# Designing a minibinder for a thioesterase domain-containing protein

The target is a thioesterase domain-containing protein from the Terrabacteria group.

Target sequence: MVAELDEKLARRAMKNVTAQAEMASLRITEAAPGRIAFAIDAPNTVANYHGSVHGGFLATLLEVAAGMVATTLDLNNVALTSAVNFIKRAPVGPLIVRGEVSHAGRSTIVSRCRVEAPDGKLLTEATFTLFVLPPEE

Starting minibinder: SKQKAFIDVELSFLEERGDSVLVKIRLTARDEKGKVIYRNSYYGYFASEKEILDFVKKIIKDAEKNNGLEVSEENYKEVLEKVRKKARDYFNQ

Structure prediction before any mutation:
């Protein structure tokens, strides 16, 4: 298996990753115009005592993915709205996050993003609408 | 049913951020004729030799399991020592 990983896009997409401890294990695995994937080990610190990752952290991962998608399109952006659906319990440990553009217009970017278990089972999905900002000077 | 594979791992140290560095890690597996049968790359921040080594061990194990590859103990140890040395040299600068 050979995954598509554009080095320049991956390096730029890492700018969307904060230096928080719970994000330290994030590894970009795919990067192409309008598409991103990364792996992360969700730590116990973002889960309840039953080992279920809380929804706020899952939503954070999905927003990061949406921002990365916009970055792969060279679009400065800010989140406008999202719809997040928590489909199945997400356990601590390995998770896969994917984002793909649905629409890129003059003012908005719409991306579909998802959190999967390592076997590809869908755990959480979201649609993000981002507002396009002027290029940074 | 497993396919014999010869692996190599390449590290590229790209950009520092505080106590960590952005590293590209590329795992390649080849058959006995040298044909690439598996290749994957990862970008992430690592703060130590240990973190890099632990991650490399994990991706090799995952590659073997998920792709039906069999990596010899000798090849595995050679790759880990190469990775350990390169990461140690970087973090000791």
């Amino acid at each position: 298996m050979v995954a598509e990983l554009d080095e320049k896009l991956a390096r730029r997409a890492m700018k969307n990753v904060t230096a928080q401890a719970e994000m330290a294990s994030l590894r970009i695995t795919e990067a192409a115009p309008g598409r991103i994937a990364f792996a992360i080990d969700a730590p116990n610190t973002v889960a309840n005592y039953h080992g279920s990752v809380h929804g706020g952290f899952l939503a954070t991962l999905l927003e990061v993915a949406a921002g990365m998608v916009a970055t792969t399109l060279d679009l400065n952006n800010v989140a406008l709205t999202s719809a997040v659906n928590f489909i199945k319990r997400a356990p601590v440990g390995p998770l896969i996050v994917r984002g793909e553009v649905s629409h890129a217009g003059r003012s908005t970017i719409v991306s579909r993003c998802r959190v999967e278990a390592p076997d590809g089972k869908l755990l959480t999905e979201a649609t993000f609408t981002l507002f396009v900002l002027p290029p940074e000077e | 049913s497993k396919q014999k594979a010869f692996i190599d791992v390449e590290l590229s140290f790209l950009e520092e951020r505080g106590d960590s560095v952005l590293v590209k890690i590329r795992l390649t597996a080849r058959d006995e004729k040298g044909k690439v049968i598996y290749r994957n790359s990862y970008y992430g921040y690592f703060a130590s030799e240990k973190e890099i080594l632990d991650f490399v061990k994990k991706i090799i194990k995952d590659a073997e399991k998920n792709n039906g590859l069999e990596v010899s103990e000798e090849n595995y140890k050679e790759v880990l020592e190469k990775v350990r040395k390169k990461a140690r040299d970087y973090f000791n600068q």

Every structure and effect described here is a computational prediction, not a measurement.

## L14R and K24R

With L14R and K24R, the candidate is expected to be a stronger binder than the starting design. Position 14, on the binder's first strand, still packs against target R11. As arginine it adds a salt bridge to target E7, while bringing like charges together at R11. On the second strand, R24 only grazes E7, where lysine made a salt bridge. Elsewhere, binder E51 pairs with target R27 and binder Y43 leaves target L5. Neither mutation can be credited alone, and both enter the working design.

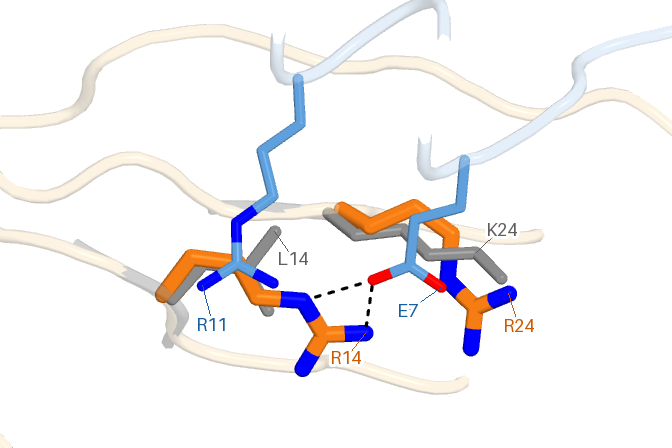
L14R and K24R near target E7 and R11, with old side chains in gray, new ones in orange and target residues in blue. Each close-up shows one of several predicted models, with close polar atoms joined by dashes; the description keeps to bonds found in a majority of the models.

## R14L and G68K

Combining R14L with G68K is expected to give a weaker binder than the working design. Leucine keeps the packing against target R11 but cannot form a salt bridge with E7. Binder E51 also loses target R27, while binder Y43 regains target L5. Loop position 68 has no lasting target contact as either residue. The lost bridges may matter in this combination, but an indirect effect of G68K is also possible. Neither mutation is kept.

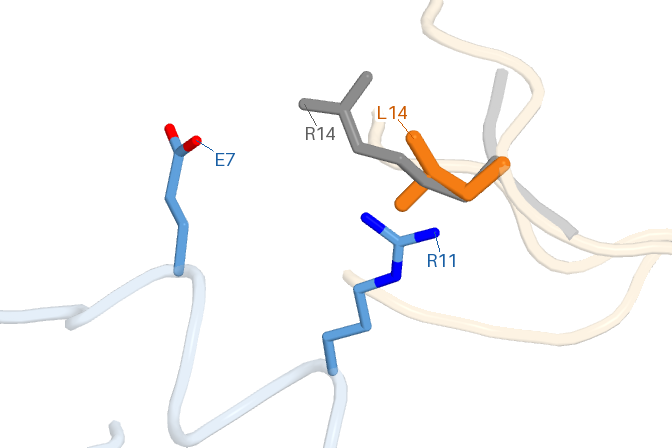
R14L beside target E7 and R11.

## L22Y and R24M

A much weaker binder is expected from L22Y and R24M, both on the second strand. In the working design, L22 rests against target M14 and R24 lies at the edge of target E7. The candidate has no reliable predicted placement, so its contacts are unknown. Tyrosine may crowd the target helix, and methionine removes a positive charge near an acidic residue. Both are dropped.

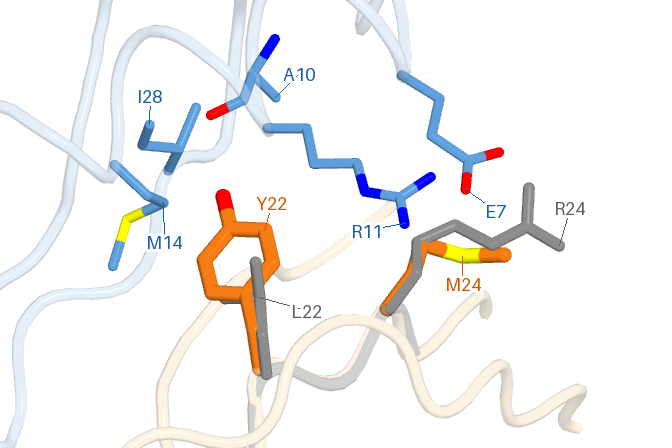
L22Y and R24M laid onto the earlier pose, with target E7, A10, R11, M14 and I28.

## R39N and F55M

The candidate carrying R39N and F55M is expected to bind much more weakly and is set aside. R39, on the binder's third strand, lies against target V2, and F55, on its first helix, lies against target R27. No dependable complex emerges for the pair. Asparagine may be too short to reach, and methionine lacks the flat ring that suits packing against arginine.

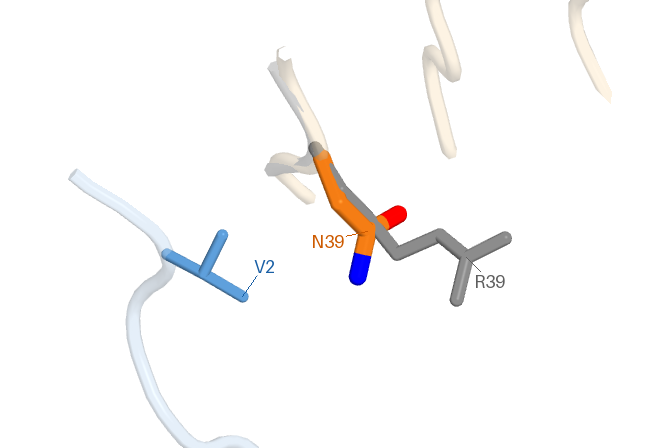
R39N laid onto the earlier pose, near target V2.

## R14Q and R39M

R14Q with R39M is also expected to make a far weaker binder. Glutamine cannot reproduce the salt bridge from binder R14 to target E7, although methionine could in principle pack against target V2 as R39 does. Two positive charges disappear together, and the docking is too uncertain to show which loss matters. The working design stands.

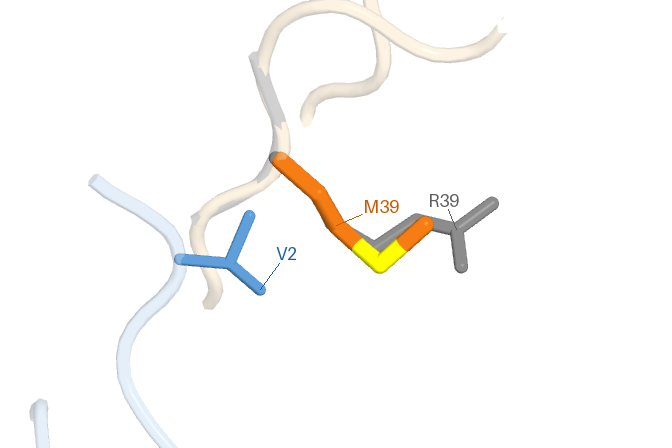
R39M overlaid on the earlier pose, beside target V2.

## F46H and E51D

For F46H and E51D, the expectation is much weaker binding. Both positions meet target R27: F46 packs against it from the third strand, and E51 forms a salt bridge from the first helix. Histidine is more polar than phenylalanine, and aspartate keeps the charge with less reach. Both holds on R27 may suffer, though no trustworthy pose confirms this. The pair is discarded.

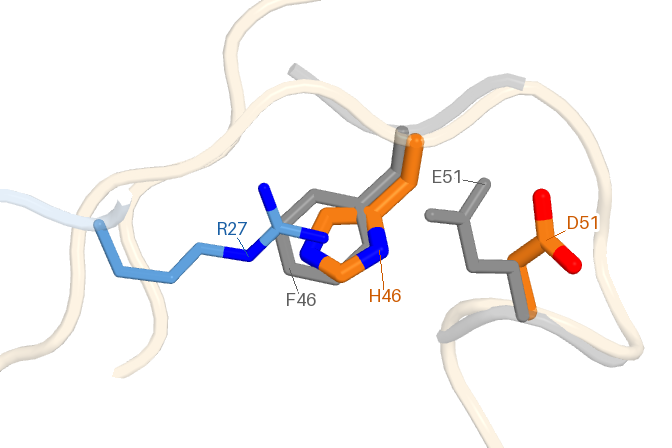
E51D and F46H laid onto the earlier pose, around target R27.

## R14N and Y45E

Introducing R14N and Y45E yields a candidate expected to be a far weaker binder, and it is not kept. Binder Y45 packs against target M14 and uses its backbone to hydrogen-bond to target R27. Glutamate would put a charge against the nonpolar methionine, while asparagine at 14 gives up the bridge to target E7. These reasons are inferred, since the binder's position is unresolved.

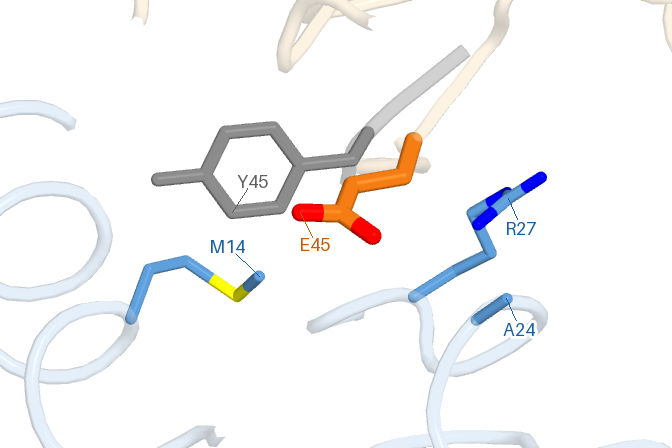
Y45E superimposed on the earlier pose, with target M14, A24 and R27.

## L22K and Y43F

L22K and Y43F together are expected to weaken binding greatly. Binder Y43 packs against target E7, A10 and R11, and its backbone pairs with that of target I28. Phenylalanine removes only the hydroxyl. Lysine at 22 is the larger chemical change, placing a charge where leucine meets target M14. Without a credible pose the two effects cannot be separated, and neither mutation is retained.

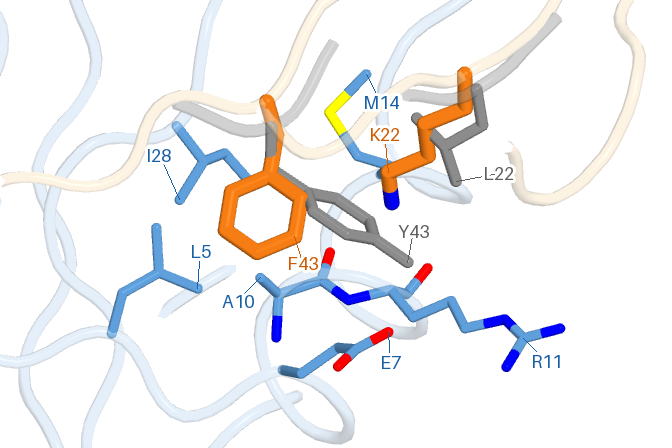
Y43F and L22K laid onto the earlier pose, with target L5, E7, A10, R11, M14 and I28.

## R14L and S41T

Pairing R14L with S41T is expected to produce a much weaker binder. Leucine removes the charge that pairs with target E7. Threonine adds a methyl group on the third strand, where serine touches target L5. The prediction settles on no clear arrangement, and the old contacts do not explain so large a drop. The working design is unchanged.

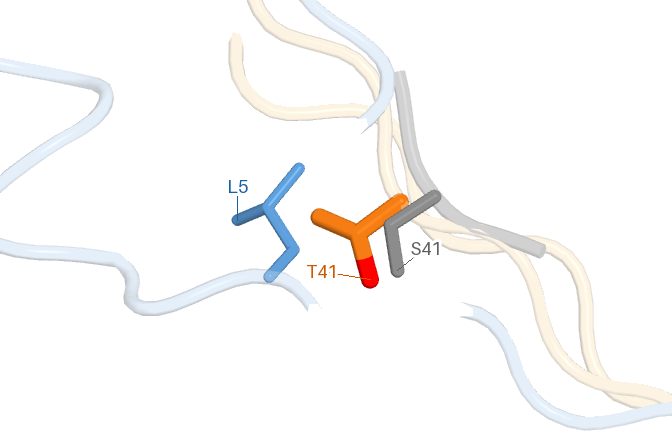
S41T next to target L5.

## E15K and L22Y

Far weaker binding is expected when E15K accompanies L22Y. E15, on the binder's first strand, forms a salt bridge with target R11, so lysine would replace attraction with repulsion. Tyrosine again adds bulk at the contact with target M14. Either could account for the failure to find a convincing complex, and both are left behind.

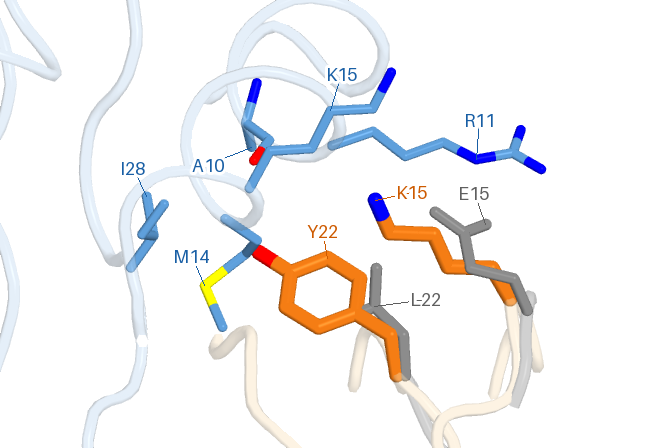
L22Y and E15K laid onto the earlier pose, with target A10, R11, M14, K15 and I28.

## E15V and F46N

The E15V and F46N candidate is expected to be a much weaker binder and goes no further. Valine cannot form a salt bridge with target R11, and asparagine offers target R27 no aromatic face. The binding mode is uncertain, but the result suggests that losing these favorable contacts may be costly even without introducing a repelling charge.

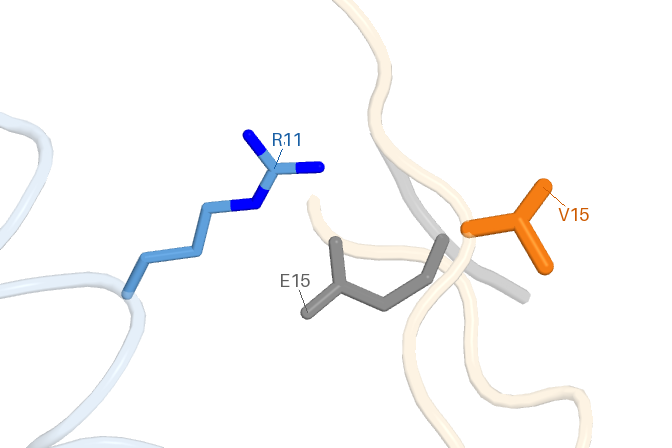
E15V overlaid on the earlier pose, near target R11.

## R14L and E16K

With R14L and E16K, the candidate is expected to be a much stronger binder, and it becomes the working design. L14 packs against target E7 and R11, trading the salt bridge for relief from the like charge at R11. Position 16, on the first strand, makes no persistent target contact before or after.

The contacts shift elsewhere: binder R24 and R26 form salt bridges with target E4, and binder R39 packs against it. Meanwhile binder Y42 leaves target R27, and Y43 leaves target E7 and R11. The new hold on E4 plausibly contributes to the gain. Because R14L fared worse with G68K and with S41T, leucine alone is an unlikely explanation. E16K may act indirectly, through overall charge or strand geometry, but it is never tested alone.

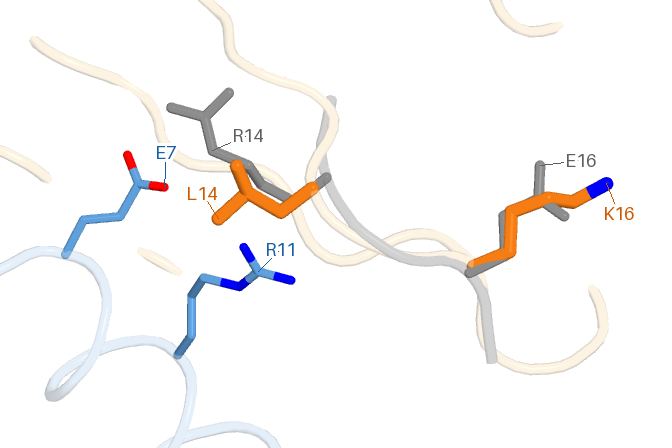
The R14L and E16K candidate in close-up, with target E7 and R11.

## E15R and E51I

Against this working design, E15R with E51I is expected to be a far weaker binder. Binder E15 now bridges to both target R11 and K15, whereas arginine hardly meets either. Isoleucine at 51 likewise replaces the salt bridge to target R27 with a glancing contact. Binder L14 also loses target E7, L22 loses R11, and R24 loses its bridge to E4. Removing two acidic partners for the target's basic residues probably loosens the wider interface. Both mutations are rejected.

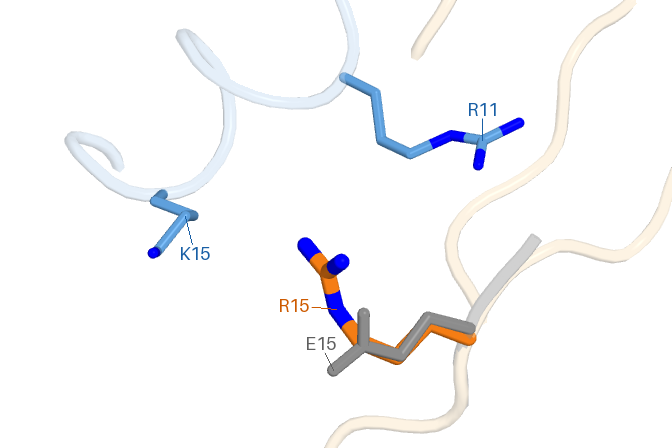
E15R facing target R11 and K15.

## R24M and R26Y

Making R24M and R26Y is expected to leave a much weaker binder. On the second strand, R24 bridges to target E4 and E7, and R26 to E4. Neither replacement carries a charge, so none of these bridges can survive. That loss is a plausible reason why no reliable pose appears. Both arginines stay.

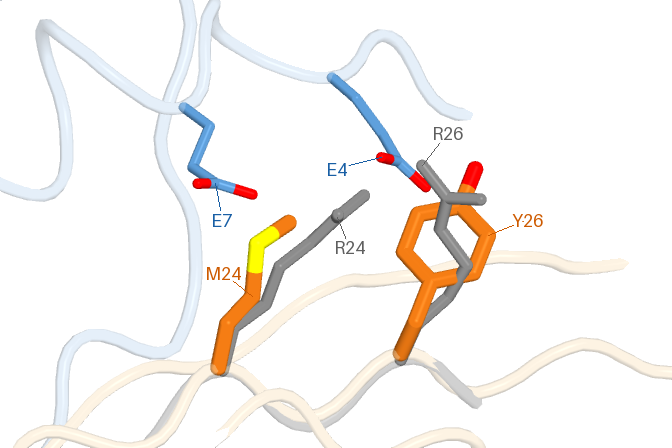
R24M and R26Y laid onto the earlier pose, near target E4 and E7.

## L14S and Y42H

A far weaker binder is the expected result of L14S and Y42H. Serine only brushes target R11, where leucine packed against both E7 and R11. Histidine on the third strand skims target R27, I28 and T29 without tyrosine's packing on T29. Binder residues 37 to 39 engage target M1, but binder R24, R26 and R39 lose their hold on target E4. The smaller side chains seem to fill the interface less well, and neither is adopted.

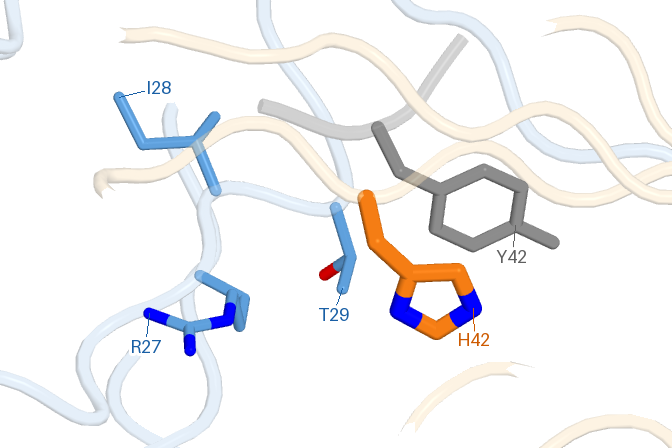
Y42H alongside target R27, I28 and T29.

## Y43F and F46L

Y43F combined with F46L is expected to bind much more weakly. Binder Y43 now packs against target A10, M14 and I28 and keeps its backbone bond to I28, none of which obviously needs the hydroxyl. Leucine at 46 remains nonpolar but removes the ring against target R27. The pose is unreliable, so the cause stays open, although even these conservative changes are poorly tolerated together. They are not carried forward.

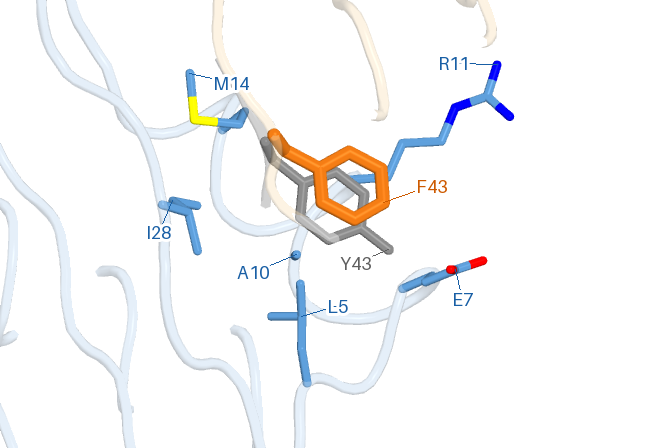
Y43F among target L5, E7, A10, R11, M14 and I28.

## Y45Q and F46Q

With Y45Q and F46Q, the expectation is again a much weaker binder. These neighboring rings pack against target M14 and R27, respectively. Glutamine could still make the backbone hydrogen bond from position 45 to R27, so lost aromatic packing is the likelier explanation, though no well-defined complex is available to check. The working design keeps both rings.

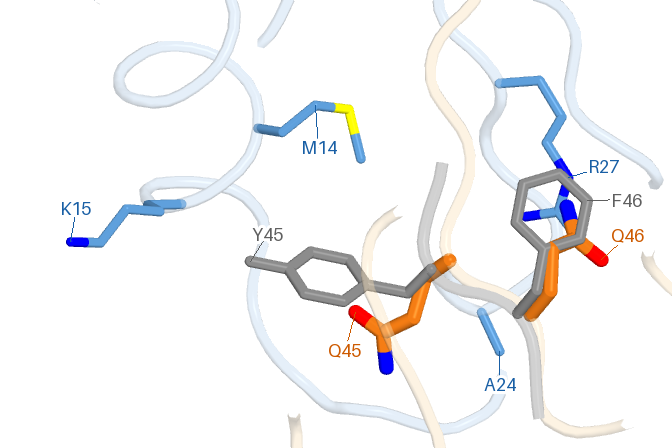
Y45Q and F46Q laid onto the earlier pose, with target M14, K15, A24 and R27.

## V36M and N40K

The candidate with V36M and N40K is expected to be a far weaker binder and is not adopted. Binder loop position 36 stays peripheral, grazing target V2 instead of M1. On the third strand, lysine packs against target T29 but loses asparagine's hydrogen bond to its backbone. Binder I37 and R39 gain backbone bonds to target M1, and R39 another to A3. However, binder R24 and R26 release target E4, and binder L14 leaves target E7. The added backbone pairing apparently does not make up for these losses.

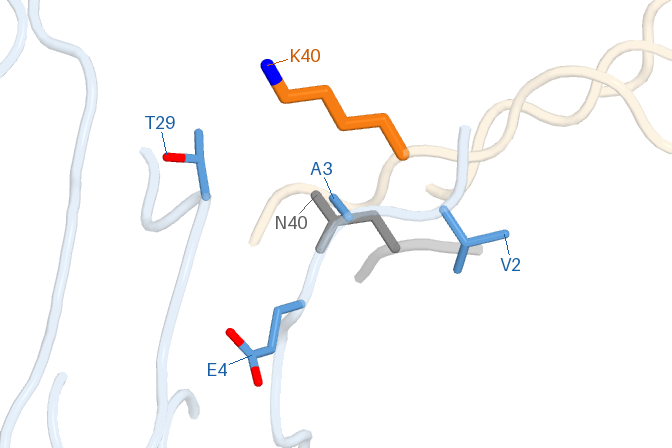
N40K with target V2, A3, E4 and T29.

## What the predictions favor

The best design is the one reached with R14L and E16K. It differs from the start only by E16K and K24R, has a confidently predicted interface, and is expected to be a much stronger binder.

Final sequence: SKQKAFIDVELSFLEKRGDSVLVRIRLTARDEKGKVIYRNSYYGYFASEKEILDFVKKIIKDAEKNNGLEVSEENYKEVLEKVRKKARDYFNQ

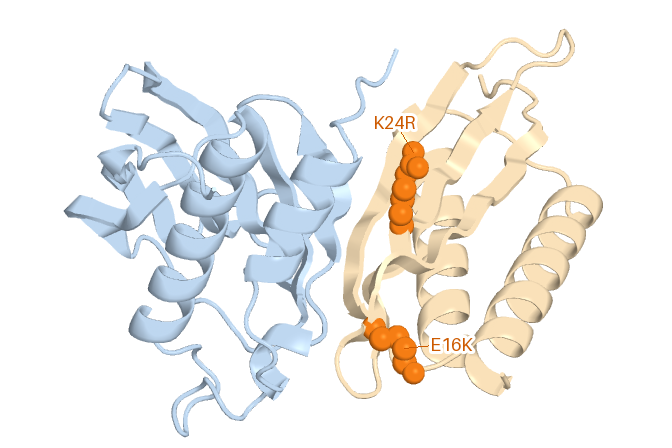
The final complex, with the target in pale blue, the binder in pale orange and side chains that differ from the start as orange spheres.

Since every candidate changes two residues, the preferences at individual positions are inferences. The predictions favor a nonpolar center: binder L22, Y43 and Y45 cover target M14, and L14 lies against target E7 and R11. Along the target's strand, binder Y43 pairs its backbone with I28, Y42 packs on T29, and N40 hydrogen-bonds to the T29 backbone.

Around that center, they favor complementary charges. Binder R24 and R26 meet target E4, with R24 also reaching E7, and binder E15 meets target R11 and K15. Target R27 takes a glutamate at binder position 51 and aromatic rings at 46 and 55. Lysine at binder position 16 is worth keeping, although the contacts do not explain its role.

The predictions argue against removing these charges, replacing the aromatic residues, or putting bulk or charge at binder position 22. Extra backbone bonds to the target's N-terminus also look like a poor trade when they come at the expense of the salt bridges to target E4.